# Designing a minibinder against a response regulator from Oxalobacteraceae

A tyrosine projects from a helix of the target, a response regulator transcription factor from Oxalobacteraceae, beside a run of nonpolar side chains with charged residues at its edges. A 69-residue minibinder is modelled against this surface. All structures and binding effects here are computed, and however believable, none has been measured.

Target sequence: MKKIRVLITDDHELFRRALRYLLEADPAIDVIGEASSGQEACDMAKERLAQVVCVDWRMAKMDGIETIQRLITVMPQIKIIALSAGFEHGTEAKMLAAGADIYINKEDVSGKLLPAIHAFFPRRKLVDGVAPHSGVADI

Starting binder sequence: MTEEAAKKFIEALKEEVENAKREAKKFKEENGGKFPDGMTEKEFSEMLMRAPIIAIKVAEKYLELIKKQ

Backbone model:
């Protein structure tokens, strides 16, 4: 089974470590790296062929609207999950406007992160053990 | 990653929550009883503990998931 390649981008070591635990509990996910800056995230996403990048708002605030836009420019198929602690007004709208595919408040990550990742890559829906139309979607 | 390592990490995170309370008291003593933006000591300590509290919740979800496997 092909794993979903996920990059974690957050400058909070403790939260990054917790995210890694959560993501690695899912056998469909491969955490391919951790980045602590927007430039590192862009370089690593391209080098390691990230499919999903979790991008922290604080990183985005410094250079990170530009980081999101740059990620999309160099990897148009990349999925971007924007994360924030939720105390700054308008953060969700700004990150979505920059091109993030979904926004998740960090307080909701434990319940929402894994489902959000899977929603980008619908697993082969099992109808009597038959995989869905993944090959048709390649066009 | 192991269940034991995650439990140990959660215990370290709980200590960081308690440390936030101690850091808020220390900050108060060092800054003449004042906090940024007119915050109370409680508000300042809650700001400091937010990241470790969220990390605990995320790490506890990991433990929940691996127990179902």
């Amino acid at each position: 089974m092909k794993k979903i390649r996920v990059l974690i981008t957050d400058d909070h070591e403790l939260f990054r470590r917790a995210l890694r635990y959560l993501l690695e509990a899912d056998p469909a996910i491969d955490v391919i790296g951790e980045a602590s800056s927007g430039q590192e995230a862009c370089d690593m996403a391209k080098e390691r062929l990230a499919q999903v990048v979790c991008v922290d708002w604080r990183m985005a605030k410094m250079d990170g609207i530009e980081t999101i836009q740059r990620l999309i420019t160099v990897m148009p198929q990349i999925k971007i999950i924007a994360l924030s602690a939720g105390f700054e007004h308008g953060t969700e709208a700004k990150m979505l406007a920059a091109g993030a595919d979904i926004y998740i408040n960090k307080e909701d990550v434990s319940g929402k992160l894994l489902p959000a990742i899977h929603a980008f890559f619908p697993r082969r829906k099992l109808v009597d053990g038959v995989a869905p139309h993944s090959g048709v979607a390649d066009i | 990653m192991t269940e034991e390592a995650a439990k140990k990490f959660i215990e370290a995170l709980k200590e960081e929550v308690e440390n936030a309370k101690r850091e808020a008291k220390k900050f108060k003593e060092e800054n003449g009883g004042k906090f940024p933006d007119g915050m109370t000591e409680k508000e300042f300590s809650e700001m400091l503990m937010r990241a470790p509290i969220i990390a605990i919740k995320v790490a506890e979800k990991y433990l929940e998931l691996i127990k179902k496997q």

The binder's first helix lies along target Leu14, Arg17, Ala18 and Tyr21, while its second runs from target Phe87 and Glu107 across to Ala25. Each step mutates the best design so far, called the incumbent, and mutations carry forward only when the result ranks higher.

1. What does Val58Ser do in the binder's second helix? It is predicted to destabilize the complex severely, and the starting design stays. Val58 sits among target Ala18, Leu22 and Val109, whereas the serine variant cannot be placed reliably on the target. A small polar side chain probably leaves this nonpolar patch poorly filled and buries a hydroxyl without a partner.

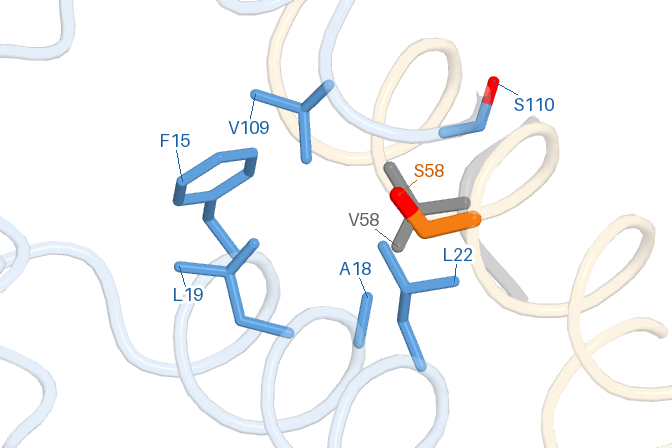
Val58Ser, with the old side chain in gray, the new one in orange, and target residues including Ala18, Leu22 and Val109 in blue. The close-ups each come from a single predicted structure, whose polar contacts are dashed; the text counts only contacts that most of the models share.

2. How does Lys61His fare, one turn along the same helix? It ranks far lower and is dropped. Lys61 lies against target Leu22 and Ser110, and with histidine no dependable binding arrangement emerges. Lysine's long, flexible carbon chain may cover the leucine in a way that a shorter, stiffer ring cannot.

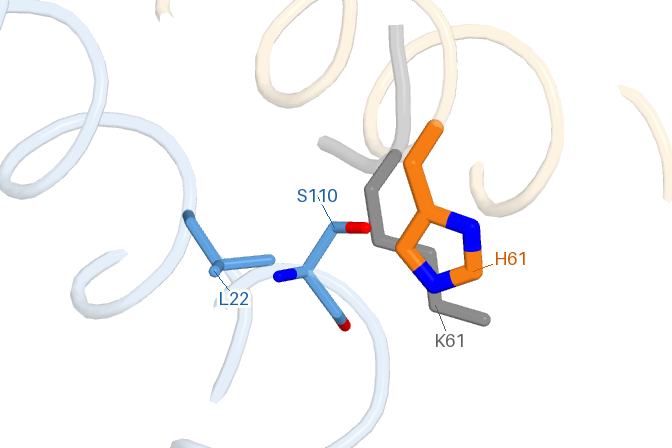
Lys61His beside target Leu22 and Ser110.

3. What follows from Met1Arg, in the loop that begins the binder? Predicted binding is improved, and this design becomes the incumbent. Met1 touches target Arg20, Tyr21 and Glu24, while the arginine has no lasting partner in this model. The contacts therefore do not explain the gain.

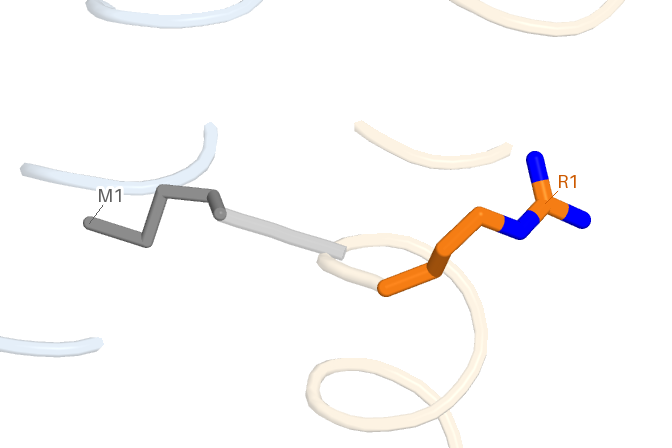
Met1Arg, with the old binder laid onto the new pose and no target residue near enough to draw.

4. What happens when Val58Leu and Tyr62Phe enter the second helix together? The pair ranks higher, and both are carried forward. Leu58 keeps valine's contacts with target Ala18 and Val109, gives up Leu22, and reaches Phe15, Leu19 and Ser110. Phe62 meets target Tyr21 and Ala25, just as the tyrosine does. Fuller occupation of the nonpolar patch is a plausible cause, but this step cannot divide the credit between the mutations.

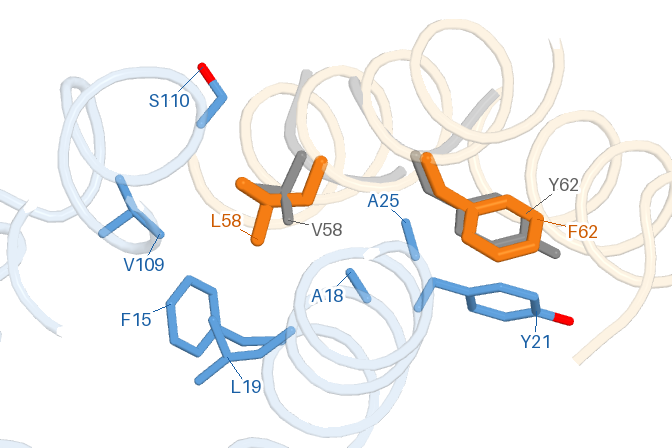
Val58Leu and Tyr62Phe among target Phe15, Ala18, Leu19, Tyr21, Ala25, Val109 and Ser110.

5. What does Leu58Val do, with binder Phe62 left in place? Predicted binding is reduced, so Leu58 stays. Valine touches target Ala18, Leu19, Leu22 and Val109 but falls short of Phe15 and Ser110. This isolates position 58: leucine outranks valine here, and valine far outranks serine in step 1. The order suggests that both nonpolar character and reach matter.

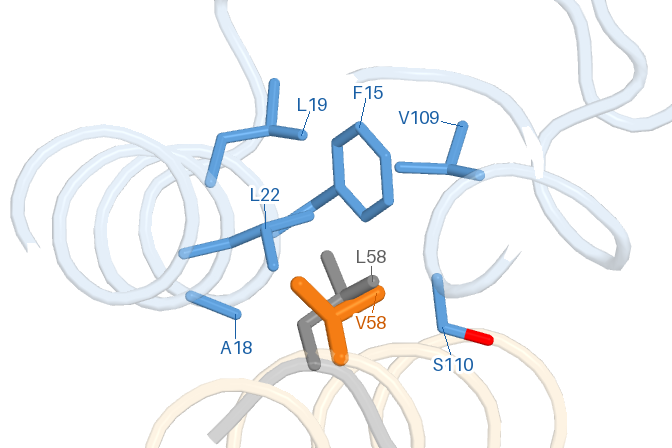
Leu58Val among target Phe15, Ala18, Leu19, Leu22, Val109 and Ser110.

6. How does the design respond to Thr2Leu, in the binder's opening loop? It ranks lower, and Thr2 is retained. Threonine only grazes target Tyr21, while leucine rests against it. The closer contact does not account for the loss, and shows that more contact need not bring better predicted binding.

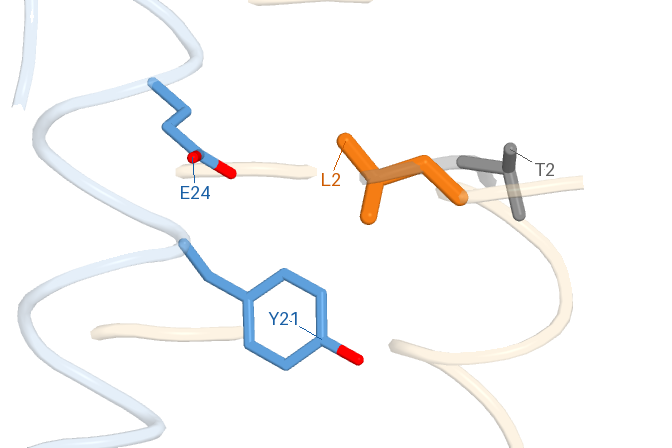
Thr2Leu near target Tyr21 and Glu24.

7. What is the effect of Ala51Leu, in the second helix? It is predicted to stabilize the complex and joins the incumbent. Both side chains touch target His12, and in the first helix binder Glu16 gains a contact with target Leu14. Leucine may cover more of the histidine ring than a methyl group can, although a small shift in how the binder sits could also contribute.

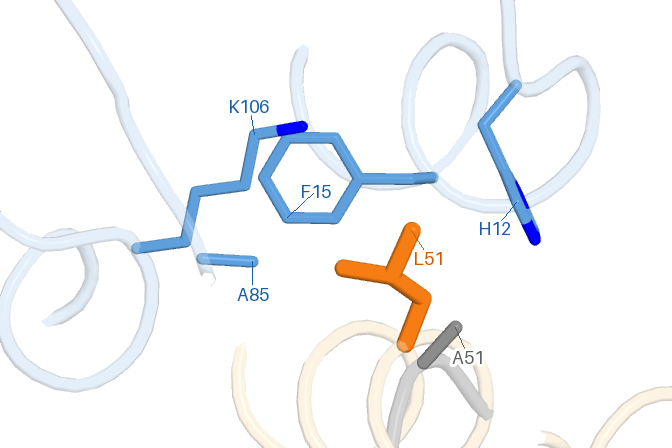
Ala51Leu with target His12, Phe15, Ala85 and Lys106.

8. Where does Ala59Val, also in the second helix, leave the design? It ranks about level with the incumbent and is not adopted. Ala59 has no persistent contact with the target, whereas valine reaches Ala18 and Tyr21. Meanwhile binder Arg1, which does touch target Arg20 and Glu24 in the current incumbent's model, loses that packing, and the backbone of binder Ala5 loses a hydrogen bond to target Tyr21. The gains and losses may cancel.

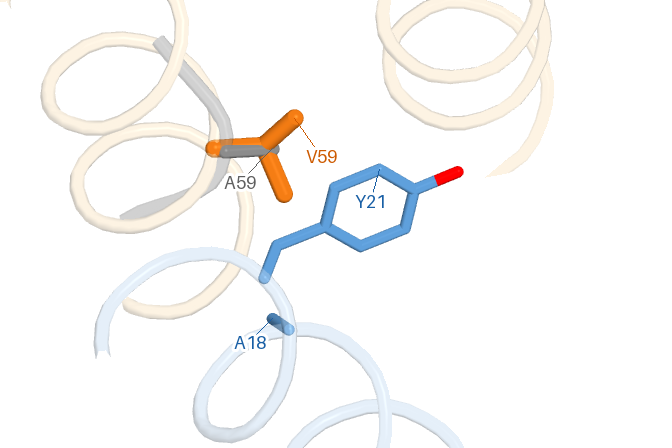
Ala59Val beside target Ala18 and Tyr21.

9. What comes of pairing Arg50Gln with Lys57Pro in the second helix? Together they are predicted to destabilize the complex, and neither is kept. Arg50 hydrogen-bonds to the backbone of target Ala85, leans on Phe87 and forms a salt bridge with Glu107. Glutamine keeps Phe87, loses Ala85 and offers Glu107 a neutral hydrogen bond. Lys57 hydrogen-bonds to the backbone of target Glu107, while proline merely brushes Ser110. New contacts from binder Ala55 to target Phe15 and binder Leu58 to target Leu22 do not compensate. Lost polar interactions or proline's tendency to distort helices could be responsible.

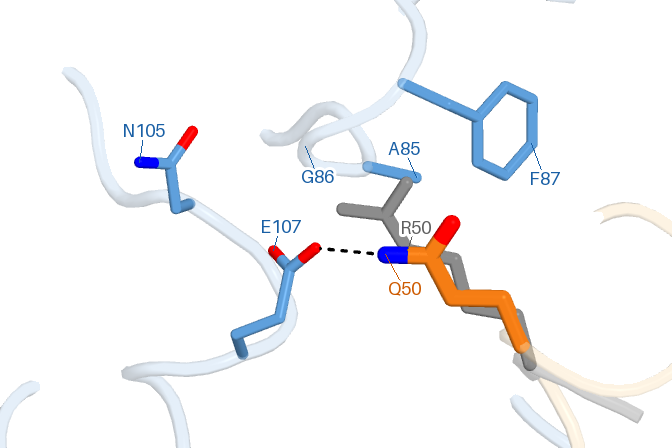
Arg50Gln with target Ala85, Gly86, Phe87, Asn105 and Glu107.

10. How does Ala6Glu fare in the first helix? Predicted binding is sharply reduced, and Ala6 stays. Alanine's methyl group sits against target Tyr21, but the glutamate variant finds no convincing position on the target. There may be too little room beside the ring for a longer side chain, and burying a charge would add to the cost.

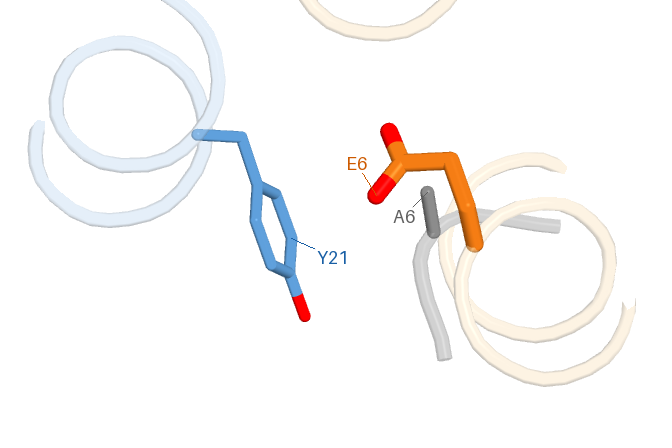
Ala6Glu beside target Tyr21.

11. What does Ala5Gly do at the neighbouring position? Predicted binding is essentially unchanged, so the incumbent stands. Either residue hydrogen-bonds to target Tyr21 through its backbone, and the variant adds a similar bond from binder Ala6. Because this interaction uses the main chain, the methyl group at position 5 appears dispensable.

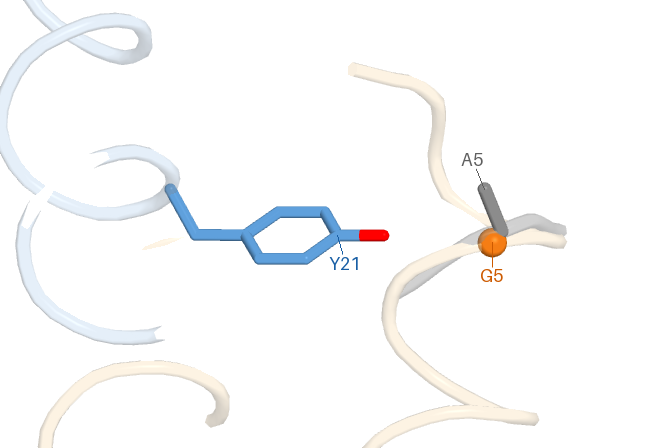
Ala5Gly beside target Tyr21.

12. What happens with Met47Glu, in the second helix? The design ranks about the same, and Met47 remains. Neither side chain holds a regular contact with the target, which may be why the new charge is tolerated. Binder Arg50 loses its hydrogen bond to the backbone of target Ala85, suggesting that this bond is not essential.

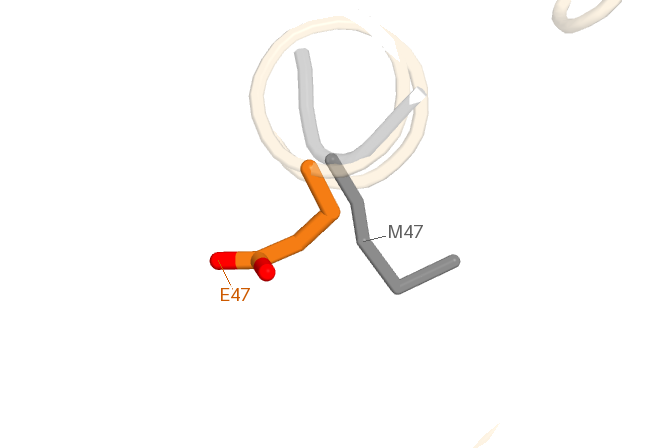
Met47Glu, with no target residue close enough to show.

13. What do Ala5Gly and Met47Glu do in combination? The predicted stability of the complex stays much the same, and neither is carried forward. Gly5 keeps the backbone hydrogen bond to target Tyr21, and Glu47 now just skims target Phe87. As in the separate steps, binder Ala6 gains a bond to target Tyr21 and binder Arg50 loses its bond to target Ala85. There is no sign that the mutations reinforce each other.

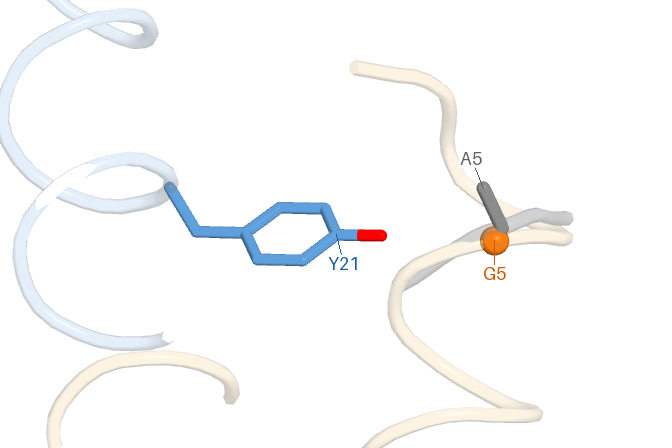
Ala5Gly, one mutation of the pair, next to target Tyr21.

14. How does Leu51Met compare with the incumbent? It ranks about equally, so the second helix keeps Leu51. Leucine touches target His12, while methionine extends to Phe15 and Lys106 as well. The extra reach brings no clear benefit, which suggests that a sizeable nonpolar side chain at the histidine already supplies what this position can offer.

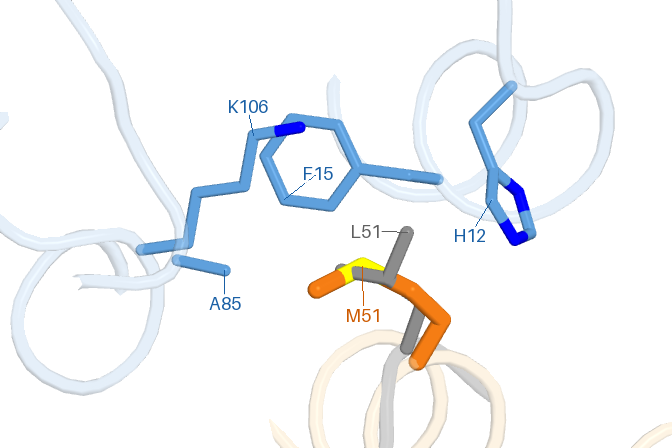
Leu51Met with target His12, Phe15, Ala85 and Lys106.

15. What is the effect of Arg50Lys, one residue earlier? Predicted binding holds steady, and Arg50 is retained. Lysine reproduces the hydrogen bond to the backbone of target Ala85, the contact with Phe87 and the salt bridge with Glu107, and also lies against that glutamate. Either long, positively charged side chain seems to suit this edge of the site.

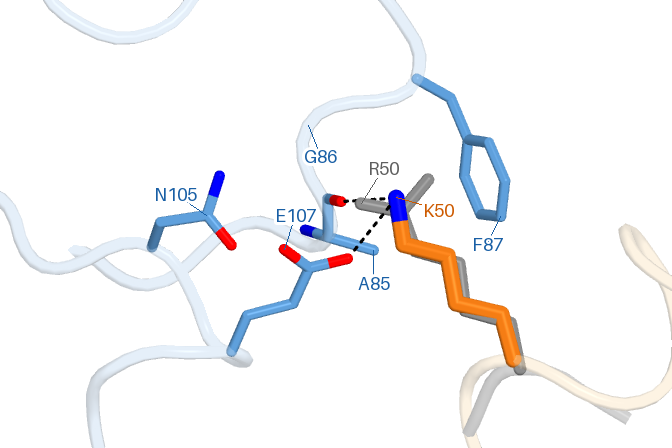
Arg50Lys with target Ala85, Gly86, Phe87, Asn105 and Glu107.

16. What follows from Ala6Ile in the first helix? The design ranks far lower and is discarded. Isoleucine still touches target Tyr21, but binder Arg1 loses its contacts with target Arg20 and Tyr21. Binder Leu51 newly meets target Lys106, and binder Ala55 meets target Phe15, as though the branched side chain tilts the binder. Since charged glutamate and nonpolar isoleucine both fare badly, size is the likeliest shared problem.

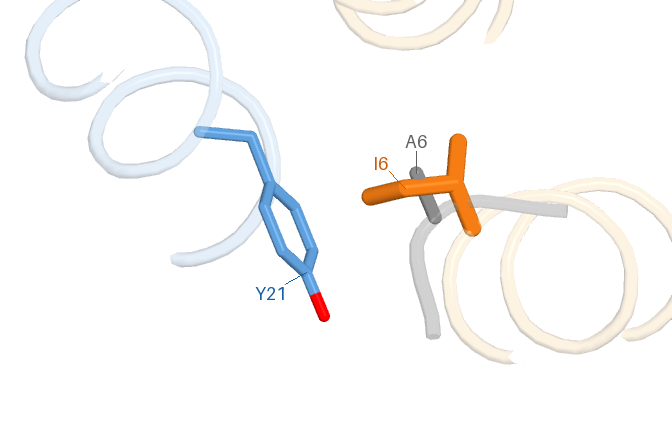
Ala6Ile beside target Tyr21.

17. What does Arg1Tyr do at the start of the chain? It leaves predicted binding about where it is, and Arg1 stays. In the incumbent, arginine touches target Arg20, Tyr21 and Glu24, forming a salt bridge with Glu24 but sitting near the like charge of Arg20. Tyrosine touches the same residues and hydrogen-bonds to Arg20. That bond and the relief from repulsion may offset the lost salt bridge.

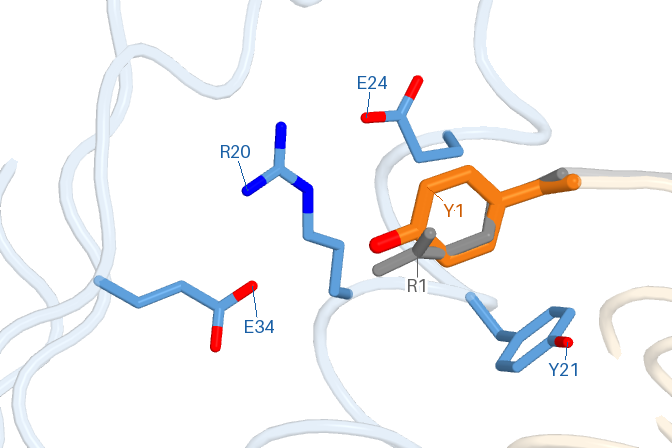
Arg1Tyr with target Arg20, Tyr21, Glu24 and Glu34.

18. How do Leu51Ile and Phe62Tyr fare together in the second helix? They rank about level with the incumbent, which stays in place. Isoleucine meets target His12 as leucine does, and either aromatic ring meets target Tyr21 and Ala25. Binder Ala6 gains a backbone hydrogen bond to target Tyr21. Both conservative swaps appear tolerated, although opposing effects cannot be excluded.

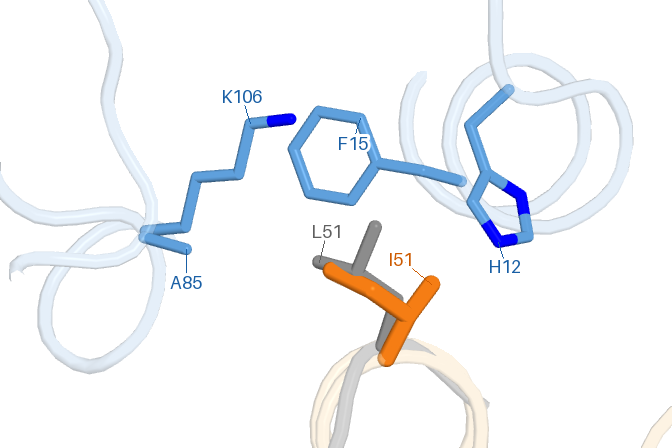
Leu51Ile with target His12, Phe15, Ala85 and Lys106.

The best design overall is the incumbent from step 7, carrying Met1Arg, Ala51Leu, Val58Leu and Tyr62Phe. It ranks far higher than the starting design, and its interface is predicted with confidence.

Final binder sequence: RTEEAAKKFIEALKEEVENAKREAKKFKEENGGKFPDGMTEKEFSEMLMRLPIIAIKLAEKFLELIKKQ

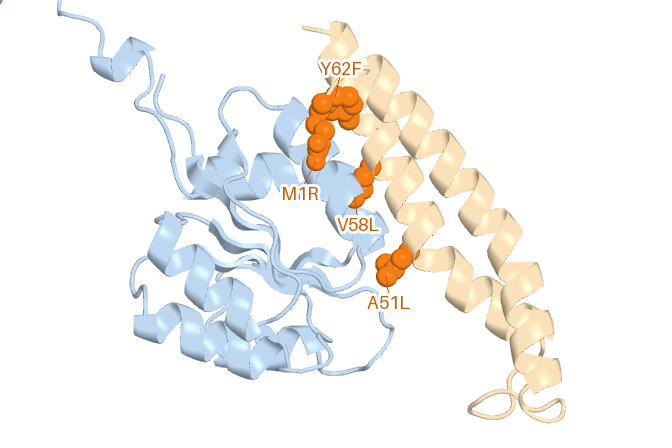
The whole final complex, with the target in pale blue, the binder in pale orange, and side chains that differ from the start as orange spheres.

Against this target, the predictions favor a nonpolar centre on the binder's second helix. Leucine is the best residue tried at position 58, facing target Phe15, Ala18, Leu19 and Val109. At position 51, beside target His12, leucine outranks alanine and methionine does about as well as leucine. Position 62 presents an aromatic ring to target Tyr21 and Ala25, with no demonstrated preference between phenylalanine and tyrosine. Binder Phe9, Leu13, Ile54 and Leu65 extend the modelled nonpolar face, though no step tests them.

Around that centre, the predictions favor a small alanine at binder position 6 against target Tyr21, arginine or lysine at 50 near target Glu107, and lysine over histidine at 61. Arginine and tyrosine serve similarly at position 1, and positions 5, 47 and 59 tolerate the mutations tried. The changes to avoid most are bulk at 6, a small polar residue at 58 and histidine at 61, followed by leucine at 2 and the combination of glutamine at 50 with proline at 57.